# Side-chain choices for a minibinder against an Mrr-like N-terminal domain

This site sets exposed aromatic rings among lysines, arginines and small polar groups. A binder has to cover the rings while finding partners for the charges and hydrogen-bonding groups around them. The target is a bacterial protein containing a restriction system Mrr-like N-terminal domain, and the binder is a helical miniprotein of 91 residues. Every structure and effect described here is predicted, and none rests on a binding measurement.

Target sequence: MPIPDYQSLMLPVLESSTKGEVRIGEVIDQLANQLGLTPEERTELVSSGKQTVFSNRVHWAKTYLNKAQLVEITRRGHFKTTTRALFQQRYVNSHSLLPKSLSE

Starting binder: MVLKVAEEAMEVLYAFEDGEANSQEDLIEILKKLRDVLKKHDEEAYKIIAKLIKAYENLDEEDEEAAYIVNKVSESALFDIIMKWKEIEAQ

Folding the sequences together gives this model.
């Protein structure tokens, strides 16, 4: 399936908030554009009909990052990369490691 | 099945975080369904979900700070339930 799973979205979602607080709706739109999702992929709904598949997977990526303390929820629908994750990103960049590899 | 209902509850929570119309009412409804399913299977999770239902029933939807706090707790609780029941139901 061309729609990436939540695991593949974790790094792009983390990177989206390294410059400060972001709104998840904007991240969803930005990543859909960057990944070249078709109109059909952008509108495909989960079985409950309450959410698109892509929106659901971006939200899940953010939830996993939050549980790993790599992002913090700052207000409703908003998050940013934690200070811990920013320090790890500088270390990872010098050693080519990713936060996901540290979580397993 | 616990997992399916818990996953649906998370979807509705995400819709409520996004401010979708009627999503608070939808969230209360799906959490009540999850509570009822948990009653026979997971008493600890049942009690947690029951408390969250009361929190949402008392939540002024215009109180963004209160919503932010309750949503954080709900997201963490639902994540924990989902992870637990993924393992159980994968048998």
């Amino acid at each position: 399936m061309p729609i990436p799973d939540y695991q593949s979205l974790m790094l792009p979602v983390l990177e989206s908030s390294t410059k400060g607080e972001v709104r998840i709706g904007e991240v969803i739109d930005q990543l859909a554009n960057q990944l070249g999702l078709t109109p059909e992929e952008r509108t495909e709904l989960v079985s409950s009909g309450k959410q698109t598949v892509f929106s659901n997977r971006v939200h899940w990526a953010k939830t996993y990052l939050n549980k790993a303390q790599l992002v913090e929820i700052t207000r409703r629908g908003h998050f940013k990369t934690t200070t811990r994750a920013l320090f790890q990103q500088r270390y990872v960049n010098s050693h080519s490691l990713l936060p996901k590899s540290l979580s397993e | 099945m616990v997992l399916k209902v818990a996953e649906e509850a998370m979807e509705v929570l995400y819709a409520f975080e996004d401010g979708e119309a009627n999503s608070q009412e939808d969230l209360i409804e799906i959490l009540k369904k999850l509570r009822d399913v948990l009653k026979k299977h997971d008493e600890e999770a049942y009690k947690i979900i029951a408390k969250l239902i009361k929190a949402y029933e008392n939540l002024d939807e215009e109180d963004e700070e209160a919503a932010y706090i309750v949503n954080k707790v709900s997201e963490s609780a639902l994540f924990d339930i989902i992870m637990k029941w993924k393992e159980i139901e994968a048998q």

The binder presents helices 1 and 4 to a target helix bearing His59, Trp60, Lys62, Thr63, Tyr64 and Lys67. On the target's flanks lie the loop around Ser48 and Gln51 and the stretch from Ile73 to Arg76. All substitutions are in the binder, and each design is made from and compared with the working design, the best so far.

## 1. Positions 12 and 75

Val12→Gln/Glu75→Tyr is predicted to bind far worse. In helix 4, Glu75 forms a salt bridge with target Lys62 and a hydrogen bond with target Thr63; tyrosine gives up both and lies against target Ile73. Binder Glu17 also loses its bridge to that lysine. Position 12 only grazes the target either way, so the lost polar pairing is the likelier cause.

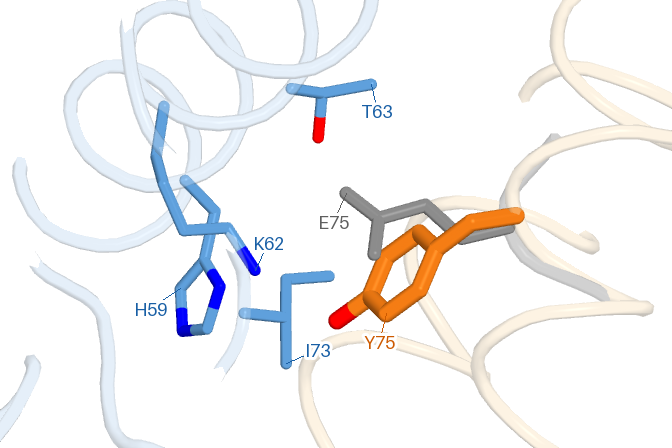
Glu75→Tyr near target Lys62, Thr63 and Ile73, with the old side chain gray, the new one orange and the target's residues blue. In every panel, a dashed line is a polar contact in that particular model; the discussion ignores those that don't recur across predictions.

## 2. Positions 11, 14, 64 and 68

For Glu11→Leu/Tyr14→Leu/Glu64→Gln/Tyr68→Thr, the predicted effect is strongly negative. In helix 1, Tyr14 spans target Gln51, His59 and Trp60, whereas leucine reaches only His59. Threonine abandons most of Tyr68's hold on the target strand from Ile73 to Arg75. The Glu11 hydrogen bond to target Ser48 and the Glu64 salt bridge to target Arg76 also go, leaving no single loss to blame.

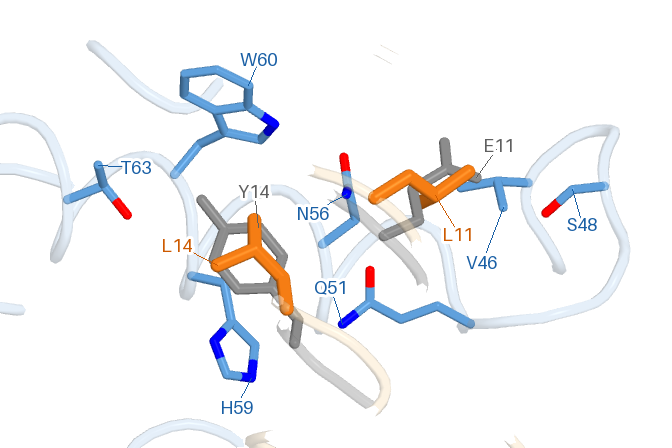
Tyr14→Leu and Glu11→Leu beside target Ser48, Gln51, His59 and Trp60.

## 3. Positions 18, 61, 75 and 76

Asp18→Leu/Glu61→His/Glu75→Arg/Ser76→Thr has a large negative predicted effect. Arg75 of the binder puts a positive charge beside target Lys62, plausibly turning attraction into repulsion. Leu18 cannot keep the aspartate's hydrogen bond to target His59, and Thr76 drops the serine's bond to target Lys67.

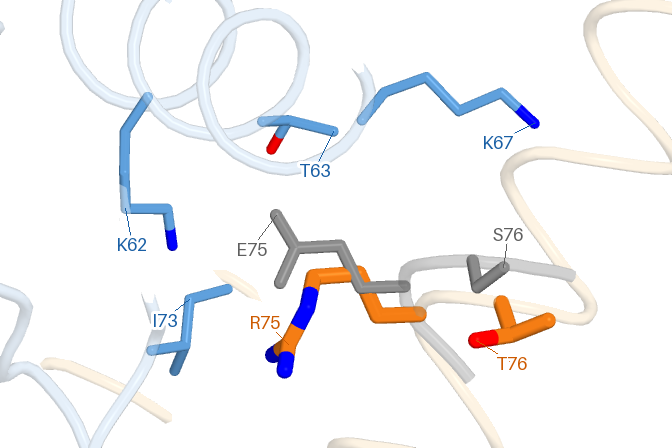
Glu75→Arg and Ser76→Thr with target Lys62, Thr63, Lys67 and Ile73.

## 4. Positions 11 and 76

With Glu11→Tyr/Ser76→Asp, the binder is predicted to bind much worse. Asp76 gains a salt bridge to target Lys67, but Tyr11 loses the glutamate's contacts with target Val46 and Ser48 and merely brushes Gln51 and Asn56. A bulky ring may fit this polar corner poorly, although a cost from the aspartate cannot be excluded.

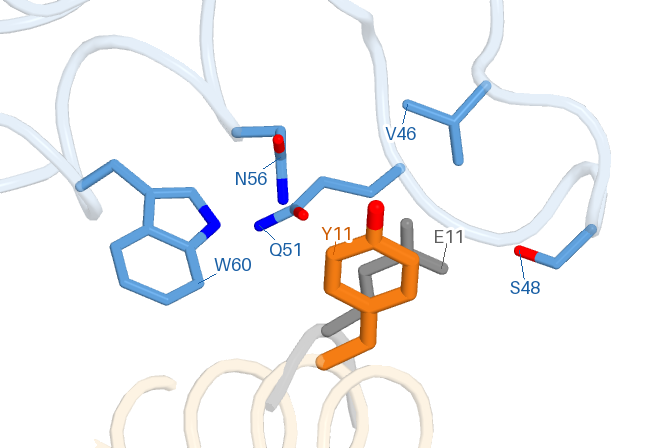
Glu11→Tyr among target Val46, Ser48, Gln51 and Asn56.

## 5. Positions 11 and 17

The predicted effect of Glu11→Asn/Glu17→Ser is negative. Asn11 trades the hydrogen bond to target Ser48 for bonds to target Asn56 and Trp60, while Ser17 gives up the salt bridge to target Lys62. The new bonds bring no net benefit in this combination.

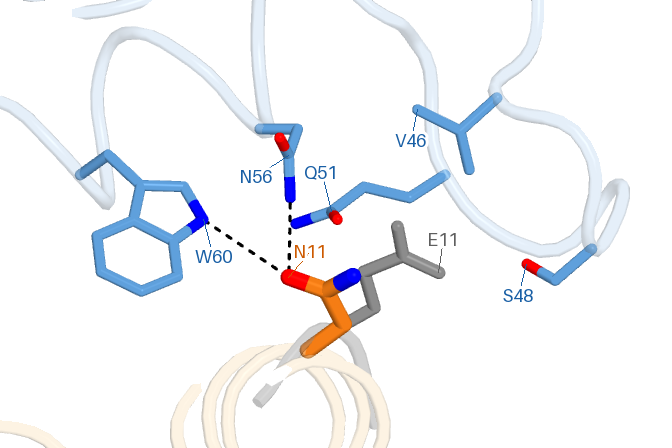
Glu11→Asn with target Ser48, Asn56 and Trp60.

## 6. Positions 14, 69, 82 and 83

Tyr14→Phe/Ile69→Gln/Ile82→Leu/Met83→Gln is predicted to bind worse. Phe14 keeps the ring's packing but lacks the hydroxyl that bonds to target Thr63. Leu82 still covers target Trp60, and position 69 makes no steady contact. Gln83 replaces methionine's packing on target Trp60 and Tyr64 with a hydrogen bond to the tyrosine, possibly a poor exchange on an aromatic surface.

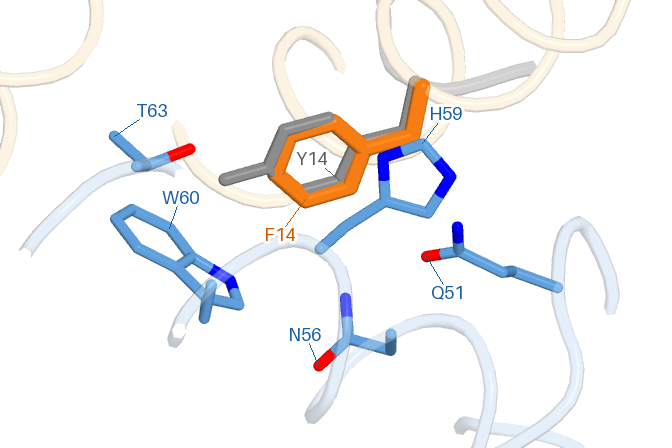
Tyr14→Phe against target Gln51, His59, Trp60 and Thr63.

## 7. Positions 68 and 80

Tyr68→Trp/Asp80→Asn also has a negative predicted effect. The larger ring shifts from target Ile73 toward Arg76 and loses tyrosine's hydrogen bond to the Ile73 backbone. Asn80 reduces a salt bridge with target Lys67 to a hydrogen bond. Either change could account for the decline.

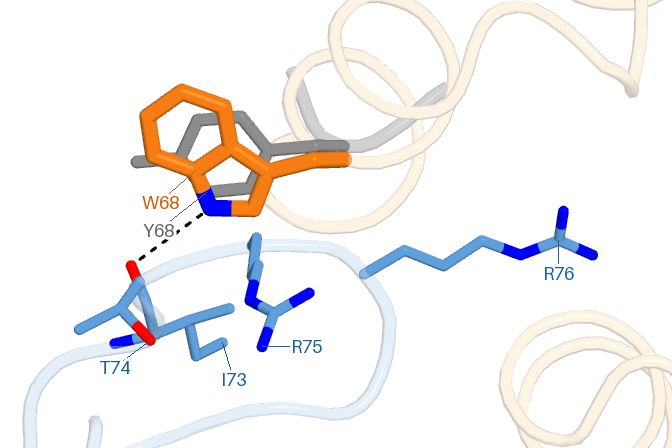
Tyr68→Trp along target Ile73, Thr74, Arg75 and Arg76.

## 8. Positions 15 and 26

Ala15→Lys/Asp26→Glu is predicted to bind better and becomes the working design. Neither original residue has a steady target contact. Now Lys15 packs against target Lys50, and Glu26, a methylene longer than aspartate, reaches it from helix 2 to form a salt bridge. Binder Glu8 joins them, and binder Glu61 pairs with target Arg76. Engaging the Lys50 loop probably explains the gain, though the two substitutions share the credit.

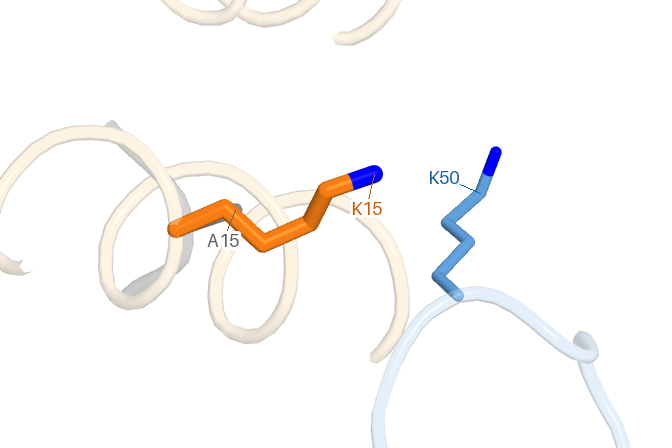
Ala15→Lys next to target Lys50.

## 9. Positions 16 and 76

Phe16→Ile/Ser76→Asn leaves predicted binding about the same and is not kept. Isoleucine loses Phe16's packing and backbone hydrogen bond with target Arg76, while Asn76 preserves the bond to target Lys67. New contacts elsewhere, including binder Glu17 with target His59, may compensate.

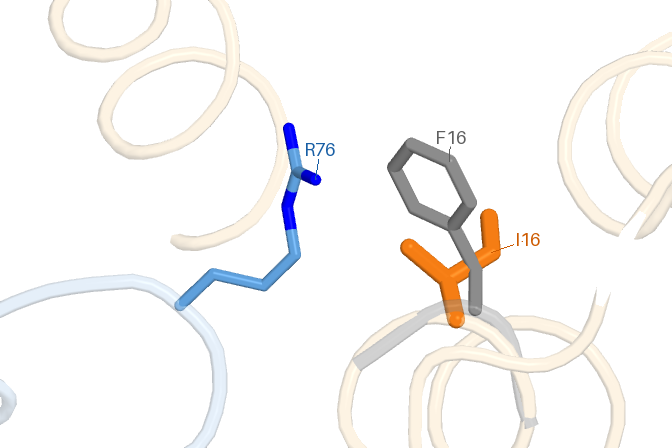
Phe16→Ile beside target Arg76.

## 10. Positions 11, 14, 30 and 72

For Glu11→Ser/Tyr14→Phe/Ile30→Val/Lys72→Arg, the predicted effect is positive, and all four enter the working design. The short Ser11 hydrogen-bonds to target Gln51 and Asn56 instead of Ser48, and Phe14 retains the aromatic packing. Binder Lys15 gains a bond to the target Lys50 backbone, while binder Glu17 turns from target Lys62 to the Gly77 backbone. Val30 has no steady contact, and Arg72 stays on target Ile73 despite lying near the like-charged Lys62. A closer fit of helix 1 may outweigh the losses, which include binder Asp80's bridge to target Lys67.

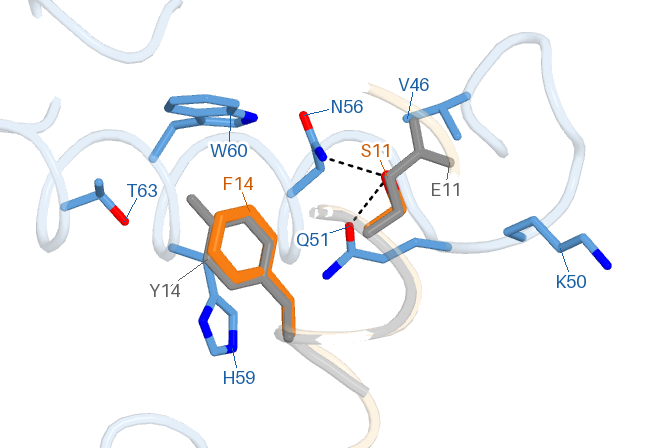
Tyr14→Phe and Glu11→Ser with target Gln51, Asn56, His59 and Trp60.

## 11. Positions 11 and 14

The partial reversal Ser11→Glu/Phe14→Tyr is predicted to bind worse. Hydrogen bonds to target Ser48 and Thr63 return, as do salt bridges to target Lys62 and Lys67, but the serine's bonds to Gln51 and Asn56 vanish. This supports Ser11 and Phe14 as a pair without separating them, and shows that extra salt bridges need not help.

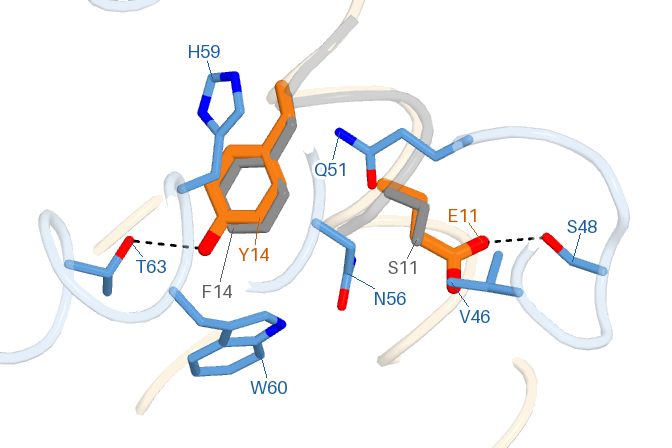
Phe14→Tyr and Ser11→Glu near target Ser48, Gln51, Asn56 and Thr63.

## 12. Positions 8, 64, 75 and 82

Glu8→Lys/Glu64→Ile/Glu75→His/Ile82→Met is predicted to bind far worse. Lys8 leaves target Ser48 and Lys50, and Ile64 cannot pair with target Arg76. His75 still hydrogen-bonds to target Lys62 but loses the bond to Thr63, while Met82 stays on target Trp60. Binder Ser11 also loses its partners. Stripping several acids from opposite a basic surface is a plausible cause.

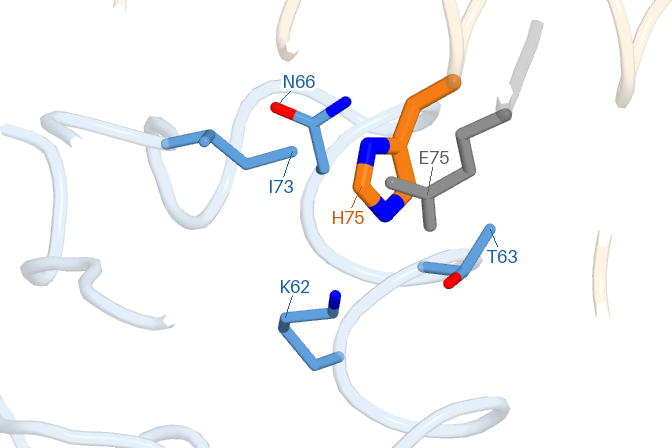
Glu75→His with target Lys62, Thr63 and Ile73.

## 13. Positions 64 and 72

The predicted effect of Glu64→Leu/Arg72→Glu is strongly negative. Glu72 removes the like-charge approach to target Lys62 and keeps the packing on Ile73, which looks harmless. Leu64, however, loses the salt bridge to target Arg76 and finds no other partner, and binder Glu17 leaves that arginine too. A weakened hold on this loop is the more likely explanation.

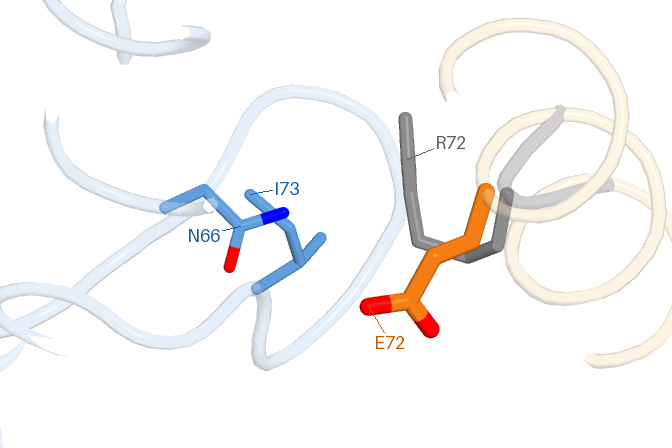
Arg72→Glu near target Asn66 and Ile73.

## 14. Positions 61, 67, 72 and 75

Glu61→Gln/Ala67→Asp/Arg72→Leu/Glu75→Gln is neutral in its predicted effect, so the working design stands. Gln75 hydrogen-bonds to target Lys62 and Asn66, suggesting that a charge is not essential here. Leu72 keeps the packing on target Ile73. Binder positions 61 and 64 lose their salt bridges to target Arg76, but Gln61 hydrogen-bonds to it and Asp67 supplies a new bridge, perhaps standing in for them.

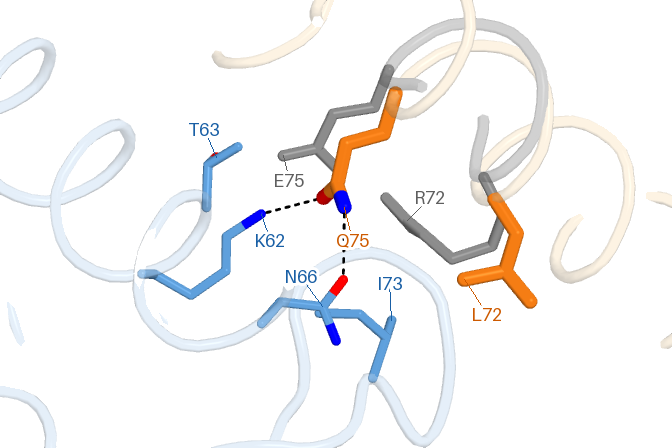
Glu75→Gln and Arg72→Leu with target Lys62, Thr63, Asn66 and Ile73.

## 15. Positions 11, 16, 26 and 62

Ser11→Glu/Phe16→Tyr/Glu26→Asp/Glu62→Asp is predicted to bind much worse. Glu11 again exchanges target Gln51 and Asn56 for Ser48. The shorter Asp26 no longer reaches target Lys50, and binder Lys15 loses its bond to that residue's backbone. Tyr16 preserves phenylalanine's contacts and binder position 62 has no steady ones, which points toward positions 11 and 26.

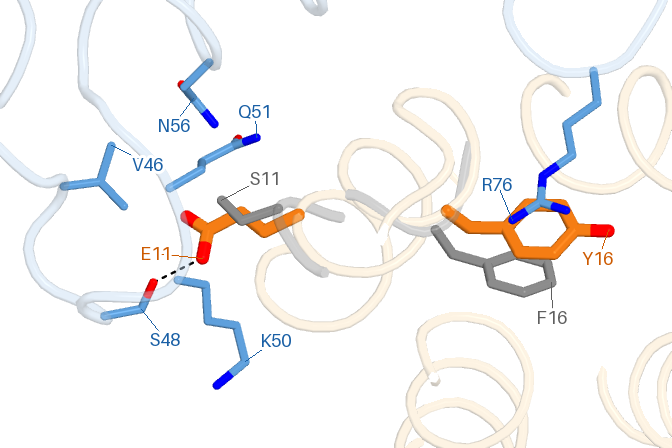
Ser11→Glu and Phe16→Tyr with target Ser48, Gln51, Asn56 and Arg76.

## 16. Positions 11, 26, 53 and 71

Ser11→Glu/Glu26→Ile/Ile53→Val/Asn71→Ser has a negative predicted effect. The serine's hydrogen bonds and the salt bridge to target Lys50 disappear together again, while positions 53 and 71 have little or no target contact. The contacts do not explain why the decline is smaller than in design 15.

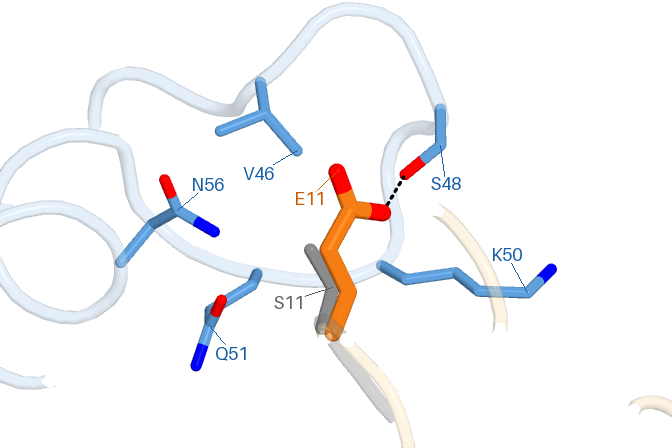
Ser11→Glu among target Ser48, Lys50, Gln51 and Asn56.

## 17. Positions 16 and 61

With Phe16→Tyr/Glu61→Ala, predicted binding is essentially unchanged, and neither substitution is kept. Tyr16 meets target Arg76 just as phenylalanine does. Ala61 removes a salt bridge from the binder's loop to that arginine, apparently a dispensable one while binder Glu64 still pairs with it.

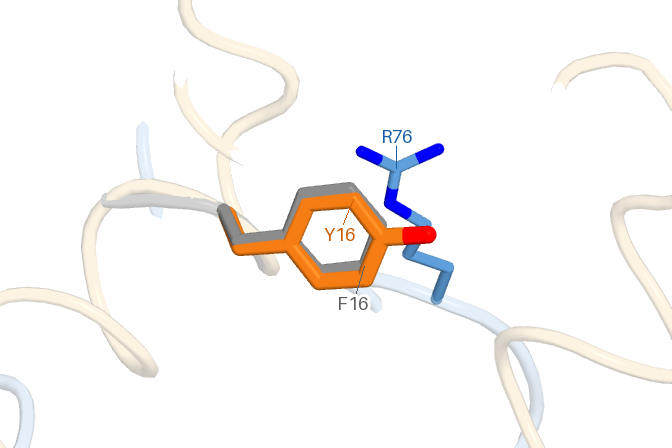
Phe16→Tyr against target Arg76.

## 18. Positions 8, 17, 18 and 19

Glu8→Asp/Glu17→Phe/Asp18→Asn/Gly19→Arg is predicted to bind about as well as the working design, which stays in place. Phe17 extends its packing to target Ile24, Lys62 and Ile73, and Asn18 moves from target His59 to Arg23 and the Gly25 backbone. Asp8 keeps target Lys50 but leaves Ser48. Arg19 bonds to the backbone of target Arg76 while crowding its charge, and binder Glu64 loses its bridge there. Gains and losses seem to cancel.

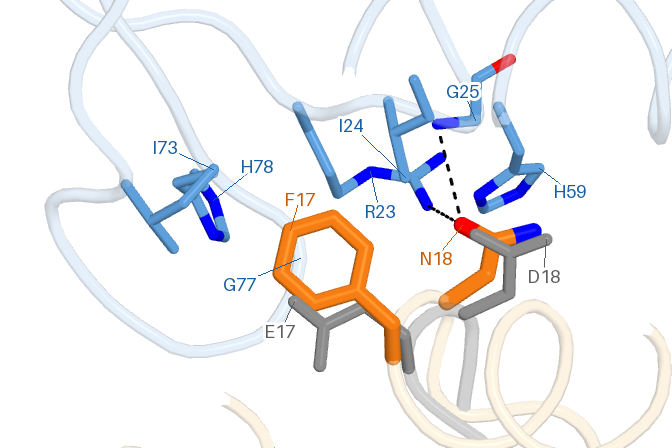
Glu17→Phe and Asp18→Asn with target Arg23, Ile24, Gly25, His59 and Gly77.

## 19. Positions 14, 16, 64 and 86

For Phe14→Ile/Phe16→Glu/Glu64→Lys/Lys86→Leu, the predicted effect is strongly negative. The binder cannot be placed reliably on the target, so no new contacts can be read. Removing the ring that covers target His59 and Trp60, and reversing the charge facing target Arg76, are both plausible causes.

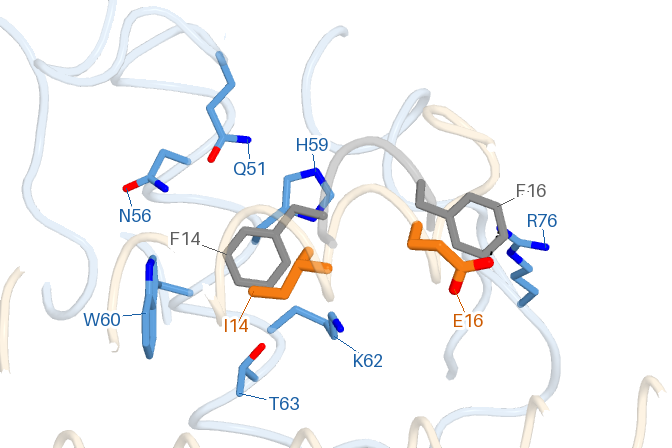
Phe14→Ile and Phe16→Glu, shown in an uncertain pose with target His59, Trp60 and Arg76.

## What the predictions favor at this site

The best overall is design 10, which carries Glu11→Ser/Tyr14→Phe/Ala15→Lys/Asp26→Glu/Ile30→Val/Lys72→Arg. It is predicted to bind better than the starting binder, with a confidently modelled interface.

Final binder: MVLKVAEEAMSVLFKFEDGEANSQEELIEVLKKLRDVLKKHDEEAYKIIAKLIKAYENLDEEDEEAAYIVNRVSESALFDIIMKWKEIEAQ

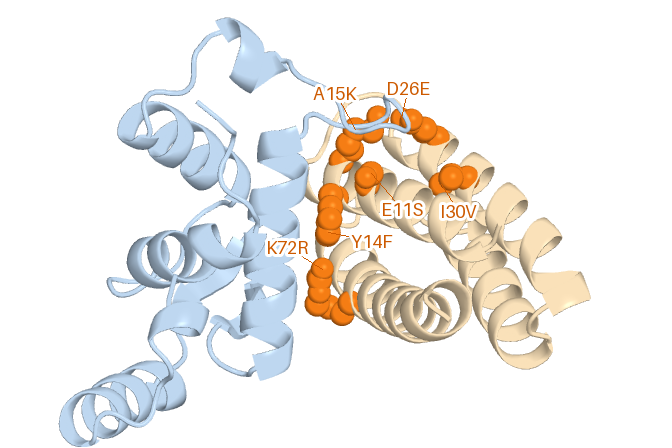
The final complex, with the target pale blue, the binder pale orange and the side chains that differ from the start as orange spheres.

At the center, the predictions favor an aromatic ring at binder position 14 over target His59 and Trp60; both designs with an aliphatic residue there fare far worse. Binder Met10, Phe79 and Ile82 complete the hydrophobic cover of that tryptophan, though the first two are never varied. Binder Tyr68 suits the target strand, offering packing and a hydrogen bond to its backbone.

On one flank, they favor a small polar serine at binder position 11, paired with Phe14, to meet target Gln51 and Asn56. Binder Lys15 and Glu26 together engage target Lys50, the acid needing glutamate's reach. On the other flank, they favor Glu64 facing target Arg76: every design replacing it fares far worse, although its salt bridge can lapse when other contacts to the arginine form. Binder position 75 suits glutamate, or glutamine in the one combination tried, beside target Lys62 and Thr63. Positions 16 and 61 appear more forgiving.

Because every design changes several residues, these preferences are inferences. The predictions argue against long or bulky side chains at binder position 11, rings or a positive charge at 75, and giving up either the ring at 14 or the acid at 64.